# Mutations in a nanobody designed against a phage RecA-dependent nuclease

The target is the recombination enhancement, RecA-dependent nuclease of an uncultured Caudovirales phage.

Target sequence (possibly a single domain): MTKSEKEYYGKLARLGCILCRQNGIKNIEDSPTEIHHIRKFGGKRENAECIPLCAYHHRLGNSSIHLLGRKGFLRYWALSEYDLLEKVQELLNDHN

Starting nanobody (both chains are numbered sequentially): QVQLVEYGGGSVQAGGYLRLSCVASGSTSRINTMGWYRQAPGKERELVASIVGLDYTKYADSVKGRFTISRDNAKNTVYLQMNSLKPEDTAVYYCAAKRFFSNDFDYWGQGTQVTVSS

Structure prediction before any mutation:
């Protein structure tokens, strides 16, 4: 992992979980922020297309992307992974 | 554009129940939050309930335990189950929706009258 990639993942982690943040709350149970890589159809993924999710929204919870899968997540949240990515990119480019 | 249409309003005796539904149509992508507001004559419009995706719900204190919000995202529909109705619940009920990035509800239905007789 390059220095540039480490810095990028650090920026994502400092945003916190994008779903918790949108709802005005801290990561569920102070869980760590994890980096979810978005996968294209057929299991491939874009290396730079990733979003920060707490452990509960990423893997452990009933509303998580890992449990629900792409279609289930969209049905559950009314948002796609790419809708979340777009907001993440907006927040990173805003620089405060 | 997004259009919201409410169904299920009407008159009922105190202690009864009603179920409201609201169907969204048009450009409904990214409508992450839906909810219900109500307004009685001479009063300000107040939040009754809201739901984020199928997950986070919020209720006015006056309706907690009696009303339940739910949603079917495949049908672009939000519901309000109203149990143990009281005359104080009499109002016009409005469906409302907002997009993921919005601070305020951007879309509103025309409203449906709910009347609860003692």
């Amino acid at each position: 992992m390059t220095k540039s990639e480490k810095e990028y993942y650090g920026k994502l982690a400092r945003l916190g979980c994008i779903l918790c943040r949108q709802n005005g709350i801290k990561n569920i149970e102070d869980s760590p922020t994890e980096i979810h890589h978005i996968r294209k159809f057929g299991g491939k993924r874009e290396n730079a297309e990733c979003i920060p999710l707490c452990a509960y929204h990423h893997r452990l919870g009933n509303s998580s992307i890992h449990l629900l899968g792409r279609k289930g997540f969209l049905r559950y949240w009314a948002l796609s992974e790419y809708d979340l990515l777009e907001k993440v990119q907006e927040l990173l480019n805003d620089h405060n | 554009q997004v259009q919201l249409v409410e169904y299920g309003g009407g008159s009922v005796q105190a202690g009864g129940y009603l179920r409201l539904s609201c169907v969204a149509s048009g450009s409904t992508s990214r409508i992450n939050t839906m909810g219900w507001y109500r307004q009685a004559p001479g009063k300000e419009r107040e939040l009754v309930a809201s739901i984020v995706g199928l997950d986070y719900t919020k209720y006015a204190d006056s309706v907690k335990g009696r009303f339940t919000i739910s949603r079917d995202n495949a049908k672009n529909t939000v519901y309000l189950q109203m149990n143990s109705l009281k005359p104080e619940d009499t109002a016009v009920y409005y469906c409302a929706a907002k997009r993921f990035f919005s601070n305020d509800f951007d879309y509103w239905g025309q409203g449906t009258q709910v009347t609860v007789s003692s």

All structures and binding outcomes here are predictions from a modelled interface, not measurements.

## I31E + F101S

Nanobody mutations I31E in CDR1 and F101S in CDR3 leave predicted binding about the same. Either residue 31 only grazes target A78. S101 replaces packing against target K87 with a backbone hydrogen bond, while nanobody F100 gains contacts with target I18 and N23. The ring at 101 seems dispensable, but the starting design is retained.

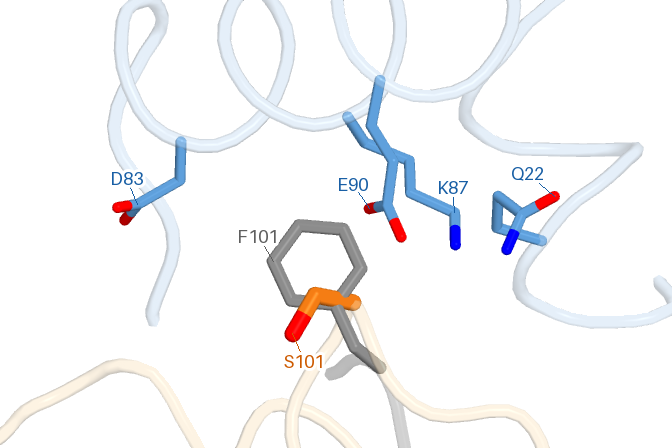
F101S with target Q22, D83, K87 and E90, showing the old side chain in gray, the new in orange and target residues in blue. Each close-up shows one of several predicted models, with close polar atoms joined by dashes; a bond that most other predictions lack is treated as absent in the text.

## G53Y + D55Y

G53Y + D55Y, in CDR2, is predicted to impair binding severely. Originally, G53 lies lightly against target Y76 and W77, and D55 contacts and hydrogen-bonds to Y76. The variant cannot be placed reliably, so crowding by the added rings is only a possible explanation.

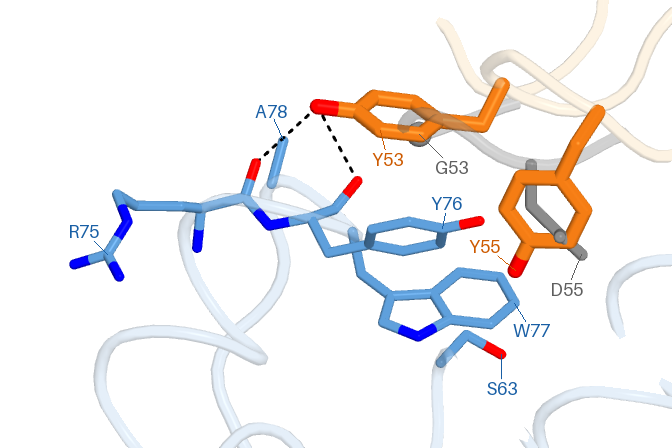
G53Y and D55Y with target S63, R75, Y76, W77 and A78.

## I31P + L54W

With I31P + L54W, the nanobody is far less likely to bind, by the model. L54 normally rests against target Y76, their backbones hydrogen-bonded, whereas I31 contributes little contact. No dependable arrangement emerges for the variant. Proline may distort CDR1, or tryptophan may be too large for CDR2.

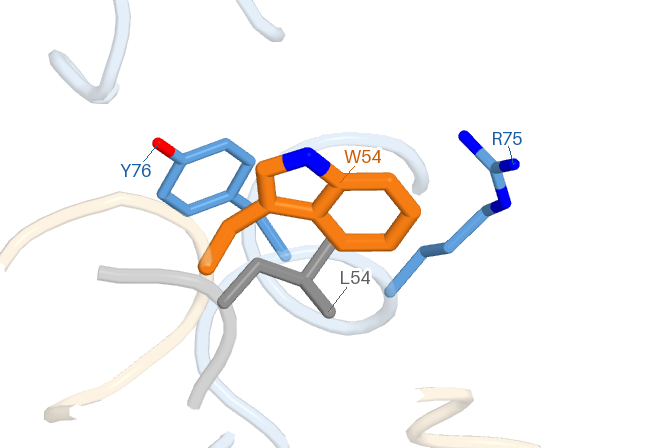
L54W with target R75 and Y76.

## R30G + F101T

R30G + F101T is predicted to improve binding and becomes the best design so far. In CDR1, glycine gives up arginine's salt bridges to target D83 and E86 and only brushes A78, L79 and D83. T101 contacts target E86 and K87, with a backbone hydrogen bond to K87. Nanobody F100 gains target I18 and L19, while nanobody Y56 loses its hydrogen bond to target H57. Better seating of F100 may explain the gain, though this variant cannot separate the mutations.

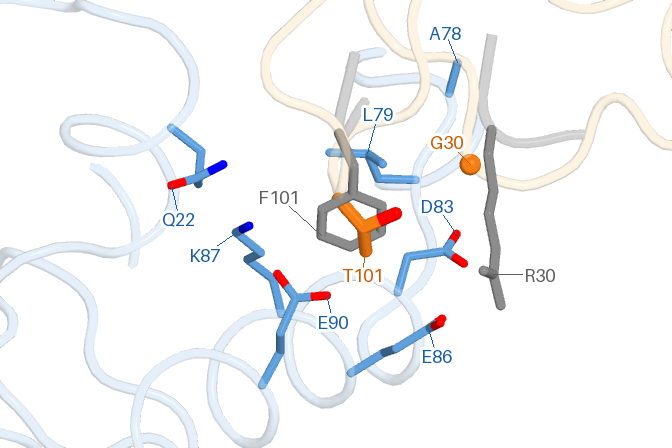
R30G and F101T with target Q22, A78, L79, D83, E86, K87 and E90.

## N32T

The modelled interaction gets weaker with N32T in CDR1. Asparagine hydrogen-bonds to target N23 and lies against L79. Threonine keeps L79 but exchanges the N23 bond for packing against target W77 and a bond to its backbone. Nanobody G30 and Y56 also gain contacts, which apparently do not compensate for losing the amide.

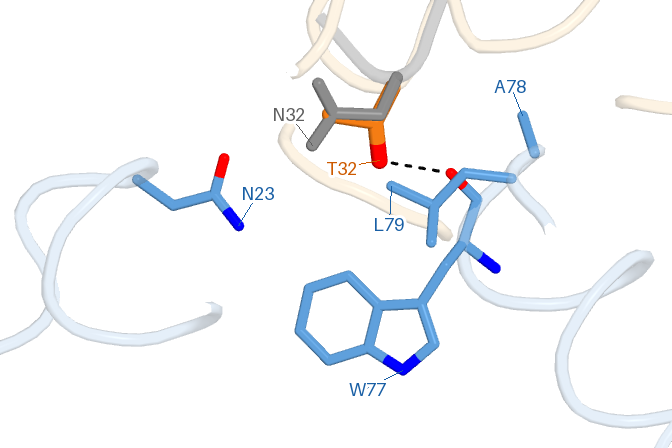
N32T with target N23, W77, A78 and L79.

## G30R + N32S

G30R + N32S is predicted to destabilize the complex greatly. Arginine recovers its salt bridges to target D83 and E86, but the shorter serine lacks the bond to target N23, and nanobody F100 loses target L19. Either mutation could be responsible.

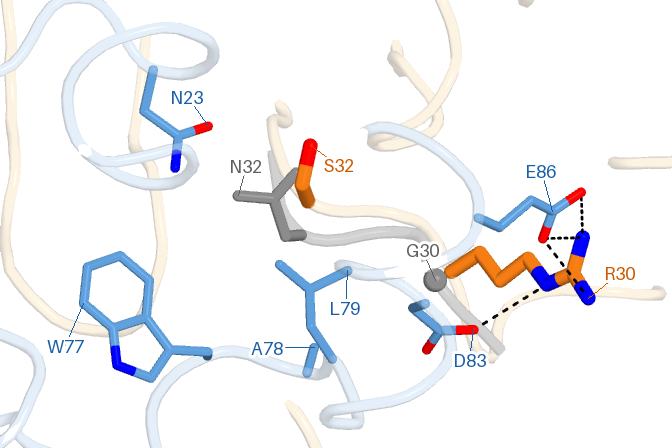
G30R and N32S with target N23, W77, A78, L79, D83 and E86.

## N32Y

The predicted effect of N32Y is negative. Tyrosine retains the interactions with target N23 and L79 and adds L19 and W77, while nanobody S29 and G30 gain hydrogen bonds. However, nanobody V52 and Y56 lose contact with target N23 and I25, respectively. The ring may fit at the expense of CDR2, and a bond to N23 is evidently not sufficient.

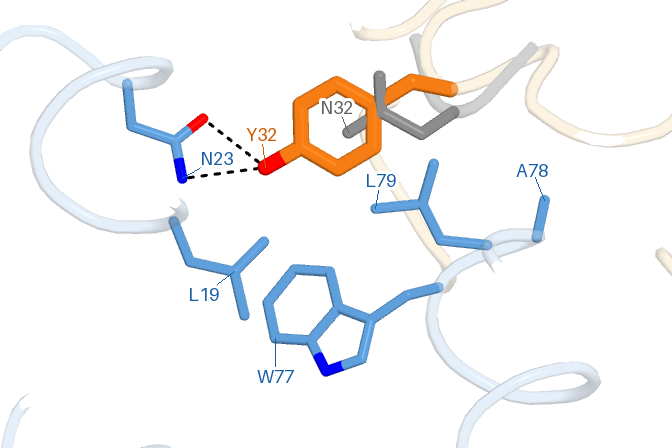
N32Y with target L19, N23, W77, A78 and L79.

## S29F + Y56F

Predicted binding is essentially unchanged by S29F + Y56F, which is not carried forward. In CDR1, S29 skims target D83, and F29 finds no consistent partner. In CDR2, F56 contacts target I25 and W77 as tyrosine does, suggesting that the hydroxyl matters little.

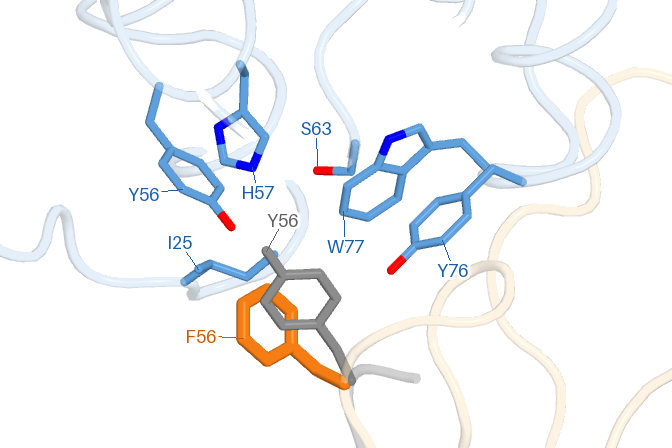
Nanobody Y56F with target I25, Y56, H57, S63, Y76 and W77.

## I31V + S102Y

I31V + S102Y is neutral in the model and is not adopted. Before and after mutation, residue 31 only grazes target A78, and CDR3 residue 102 only grazes target Q22. Both appear peripheral enough to tolerate these replacements.

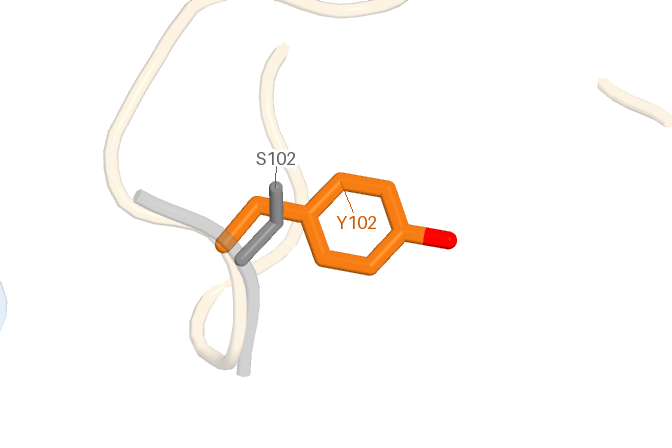
S102Y, with no target residue near enough to be drawn.

## G53P + D55E

G53P + D55E makes binding far less likely, by the model. The variant has no reliable placement, so its contacts cannot explain the result. Proline restricts the backbone and glutamate lengthens the acidic side chain, and either could spoil the fit of CDR2 against target Y76 and W77.

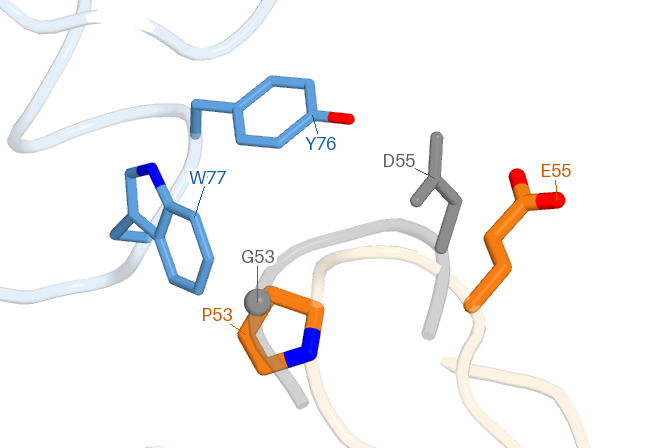
G53P and D55E with target Y76 and W77.

## F100L

F100L, in CDR3, is predicted to impair binding severely. F100 sits among target I18, L19, Q22, N23, L79, L84 and K87, with a backbone hydrogen bond to Q22. The leucine variant yields no trustworthy complex. This largely nonpolar pocket probably needs the size and flat shape of the ring as well as its hydrophobicity.

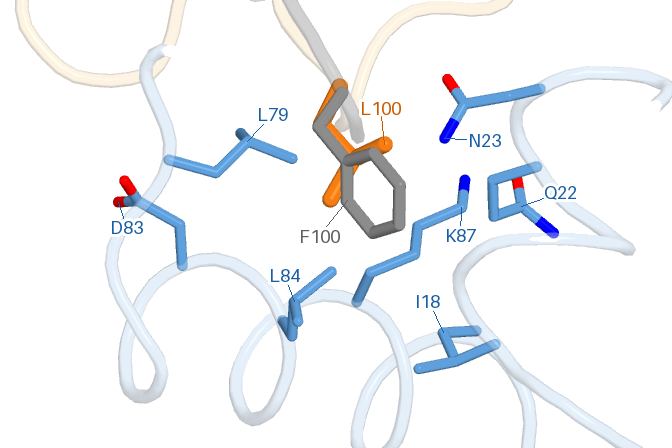
F100L with target I18, Q22, N23, L79, D83, L84 and K87.

## Y56F + F100G

The modelled interaction gets much weaker with Y56F + F100G. F56 keeps target I25 and W77 and adds the target's own Y56. G100 retains only the backbone bond to target Q22, and nanobody L54 and framework N73 lose bonds to the target backbone. Because Y56F is tolerated alongside S29F, the missing ring at 100 is the likelier cause.

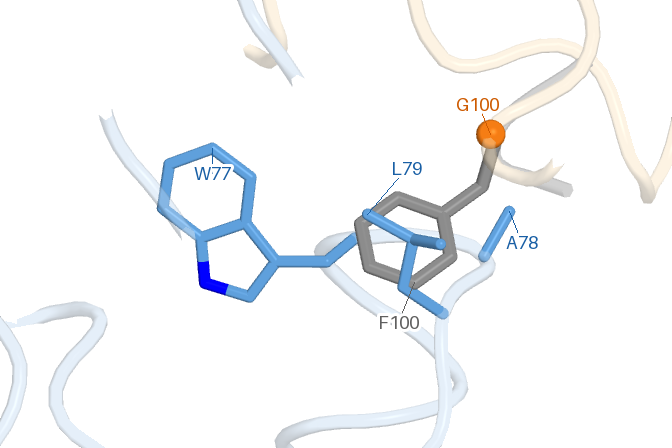
F100G with target W77, A78 and L79, the old nanobody superimposed on the new pose.

## Y56R

Y56R is predicted to stabilize the complex and joins R30G + F101T in the best design so far. Arginine keeps contact with target I25 but leaves W77. That tryptophan now contacts nanobody D55, and its backbone hydrogen-bonds to nanobody N32. The same gains occur in neutral variants, so the contacts do not clearly explain the improvement.

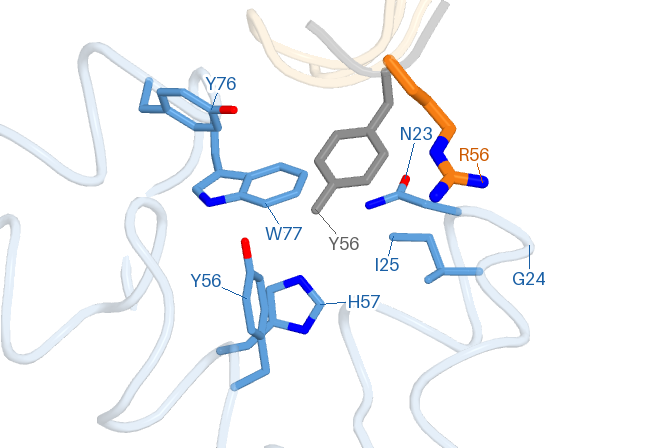
Nanobody Y56R with target N23, G24, I25, Y56, H57, Y76 and W77.

## S29Y + L54I

S29Y + L54I has a negative predicted effect. Residue 29 still only skims target D83, and I54 preserves the packing and backbone bond with target Y76. Nanobody D55, however, loses target W77. Isoleucine branches closer to the backbone and may shift CDR2, although S29Y could also contribute.

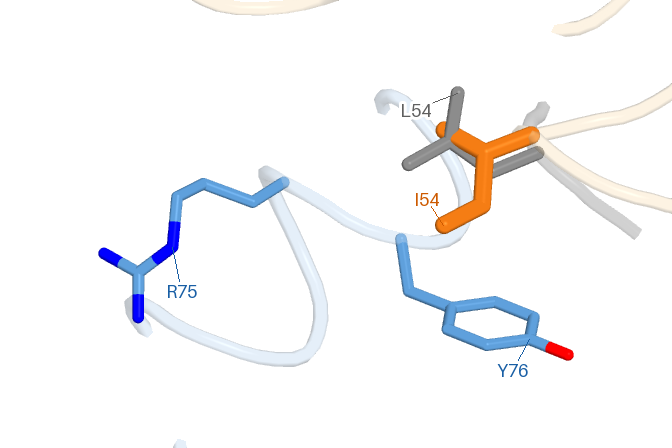
L54I with target R75 and Y76.

## G30R

G30R alone is predicted to impair binding greatly. The salt bridges to target D83 and E86 return, while nanobody R56 loses target I25. This reversal isolates a preference for glycine over arginine, despite the complementary charges. The long side chain may keep the rest of the nanobody from settling against the target.

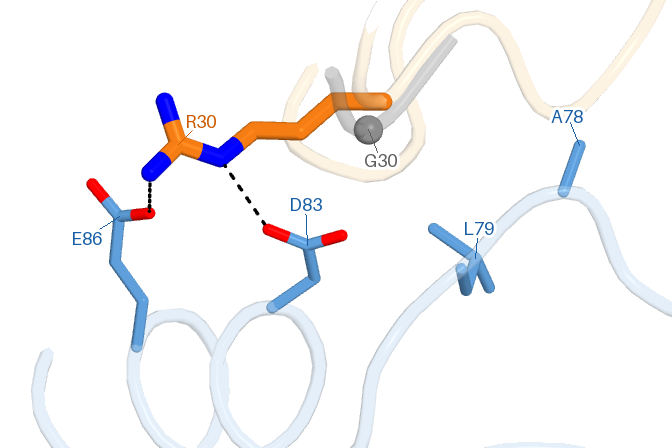
G30R with target A78, L79, D83 and E86.

## T101L + D104E

With T101L + D104E in CDR3, the modelled interaction gets stronger, and both mutations are kept. Leucine gives up threonine's contact with target E86 and backbone bond to K87, and lies against R21, Q22 and K87, plausibly along their aliphatic portions. Nanobody N32 now bonds to target Q22 instead of W77, nanobody R56 bonds to target N23, and nanobody V52 loses its packing. Neither residue at 104 has a consistent target contact, making T101L the likelier contributor, though it is not tested alone.

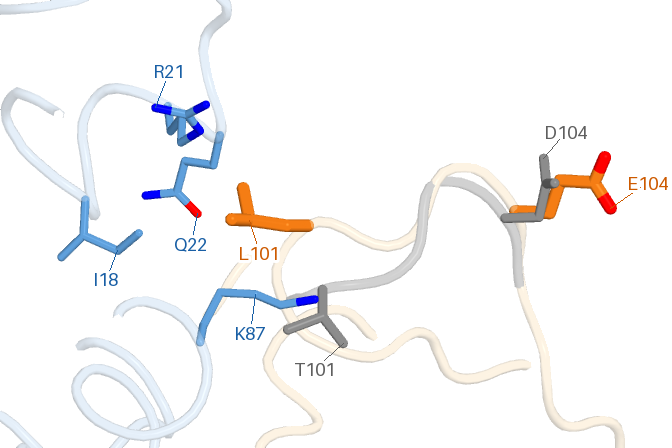
T101L and D104E with target I18, R21, Q22 and K87, the old nanobody superimposed on the new pose.

## R30G + Y56R + F101L + D104E

The best design overall carries these mutations relative to the start. It is far more likely to bind, by the model, and its interface is predicted with moderate confidence.

Final sequence: QVQLVEYGGGSVQAGGYLRLSCVASGSTSGINTMGWYRQAPGKERELVASIVGLDRTKYADSVKGRFTISRDNAKNTVYLQMNSLKPEDTAVYYCAAKRFLSNEFDYWGQGTQVTVSS

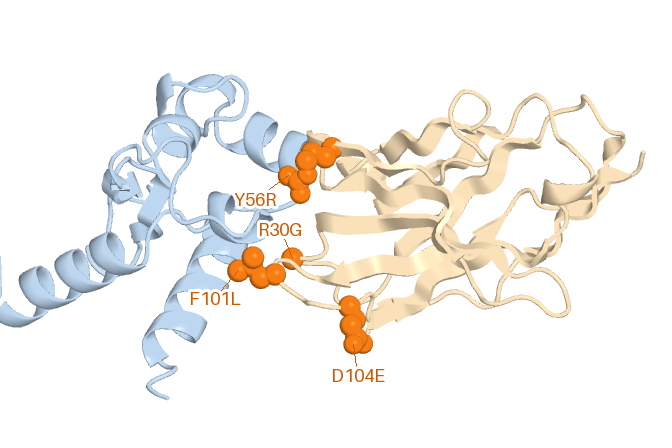
The final complex, with the target in pale blue, the nanobody in pale orange and side chains that differ from the start as orange spheres.

The predictions favor phenylalanine at nanobody position 100, filling the pocket formed by target I18, L19, Q22, L79, L84 and K87. Position 101 is more permissive, with leucine against target R21, Q22 and K87 faring best in combination with E104.

In CDR2, they favor keeping G53, L54 and D55 beside target Y76 and W77, with framework N73 bonding to the backbone of target R75. Arginine is preferred to tyrosine at 56, near target N23. In CDR1, they favor glycine at 30 beside target D83, and the compact amide of asparagine at 32 near target Q22 and L79.

The mutations to avoid, by the model, are leucine or glycine at 100, arginine at 30, and threonine or tyrosine at 32. Every variant altering positions 53 to 55 also fares worse, although each carries paired mutations. Added salt bridges or extra contacts do not by themselves make predicted binding stronger.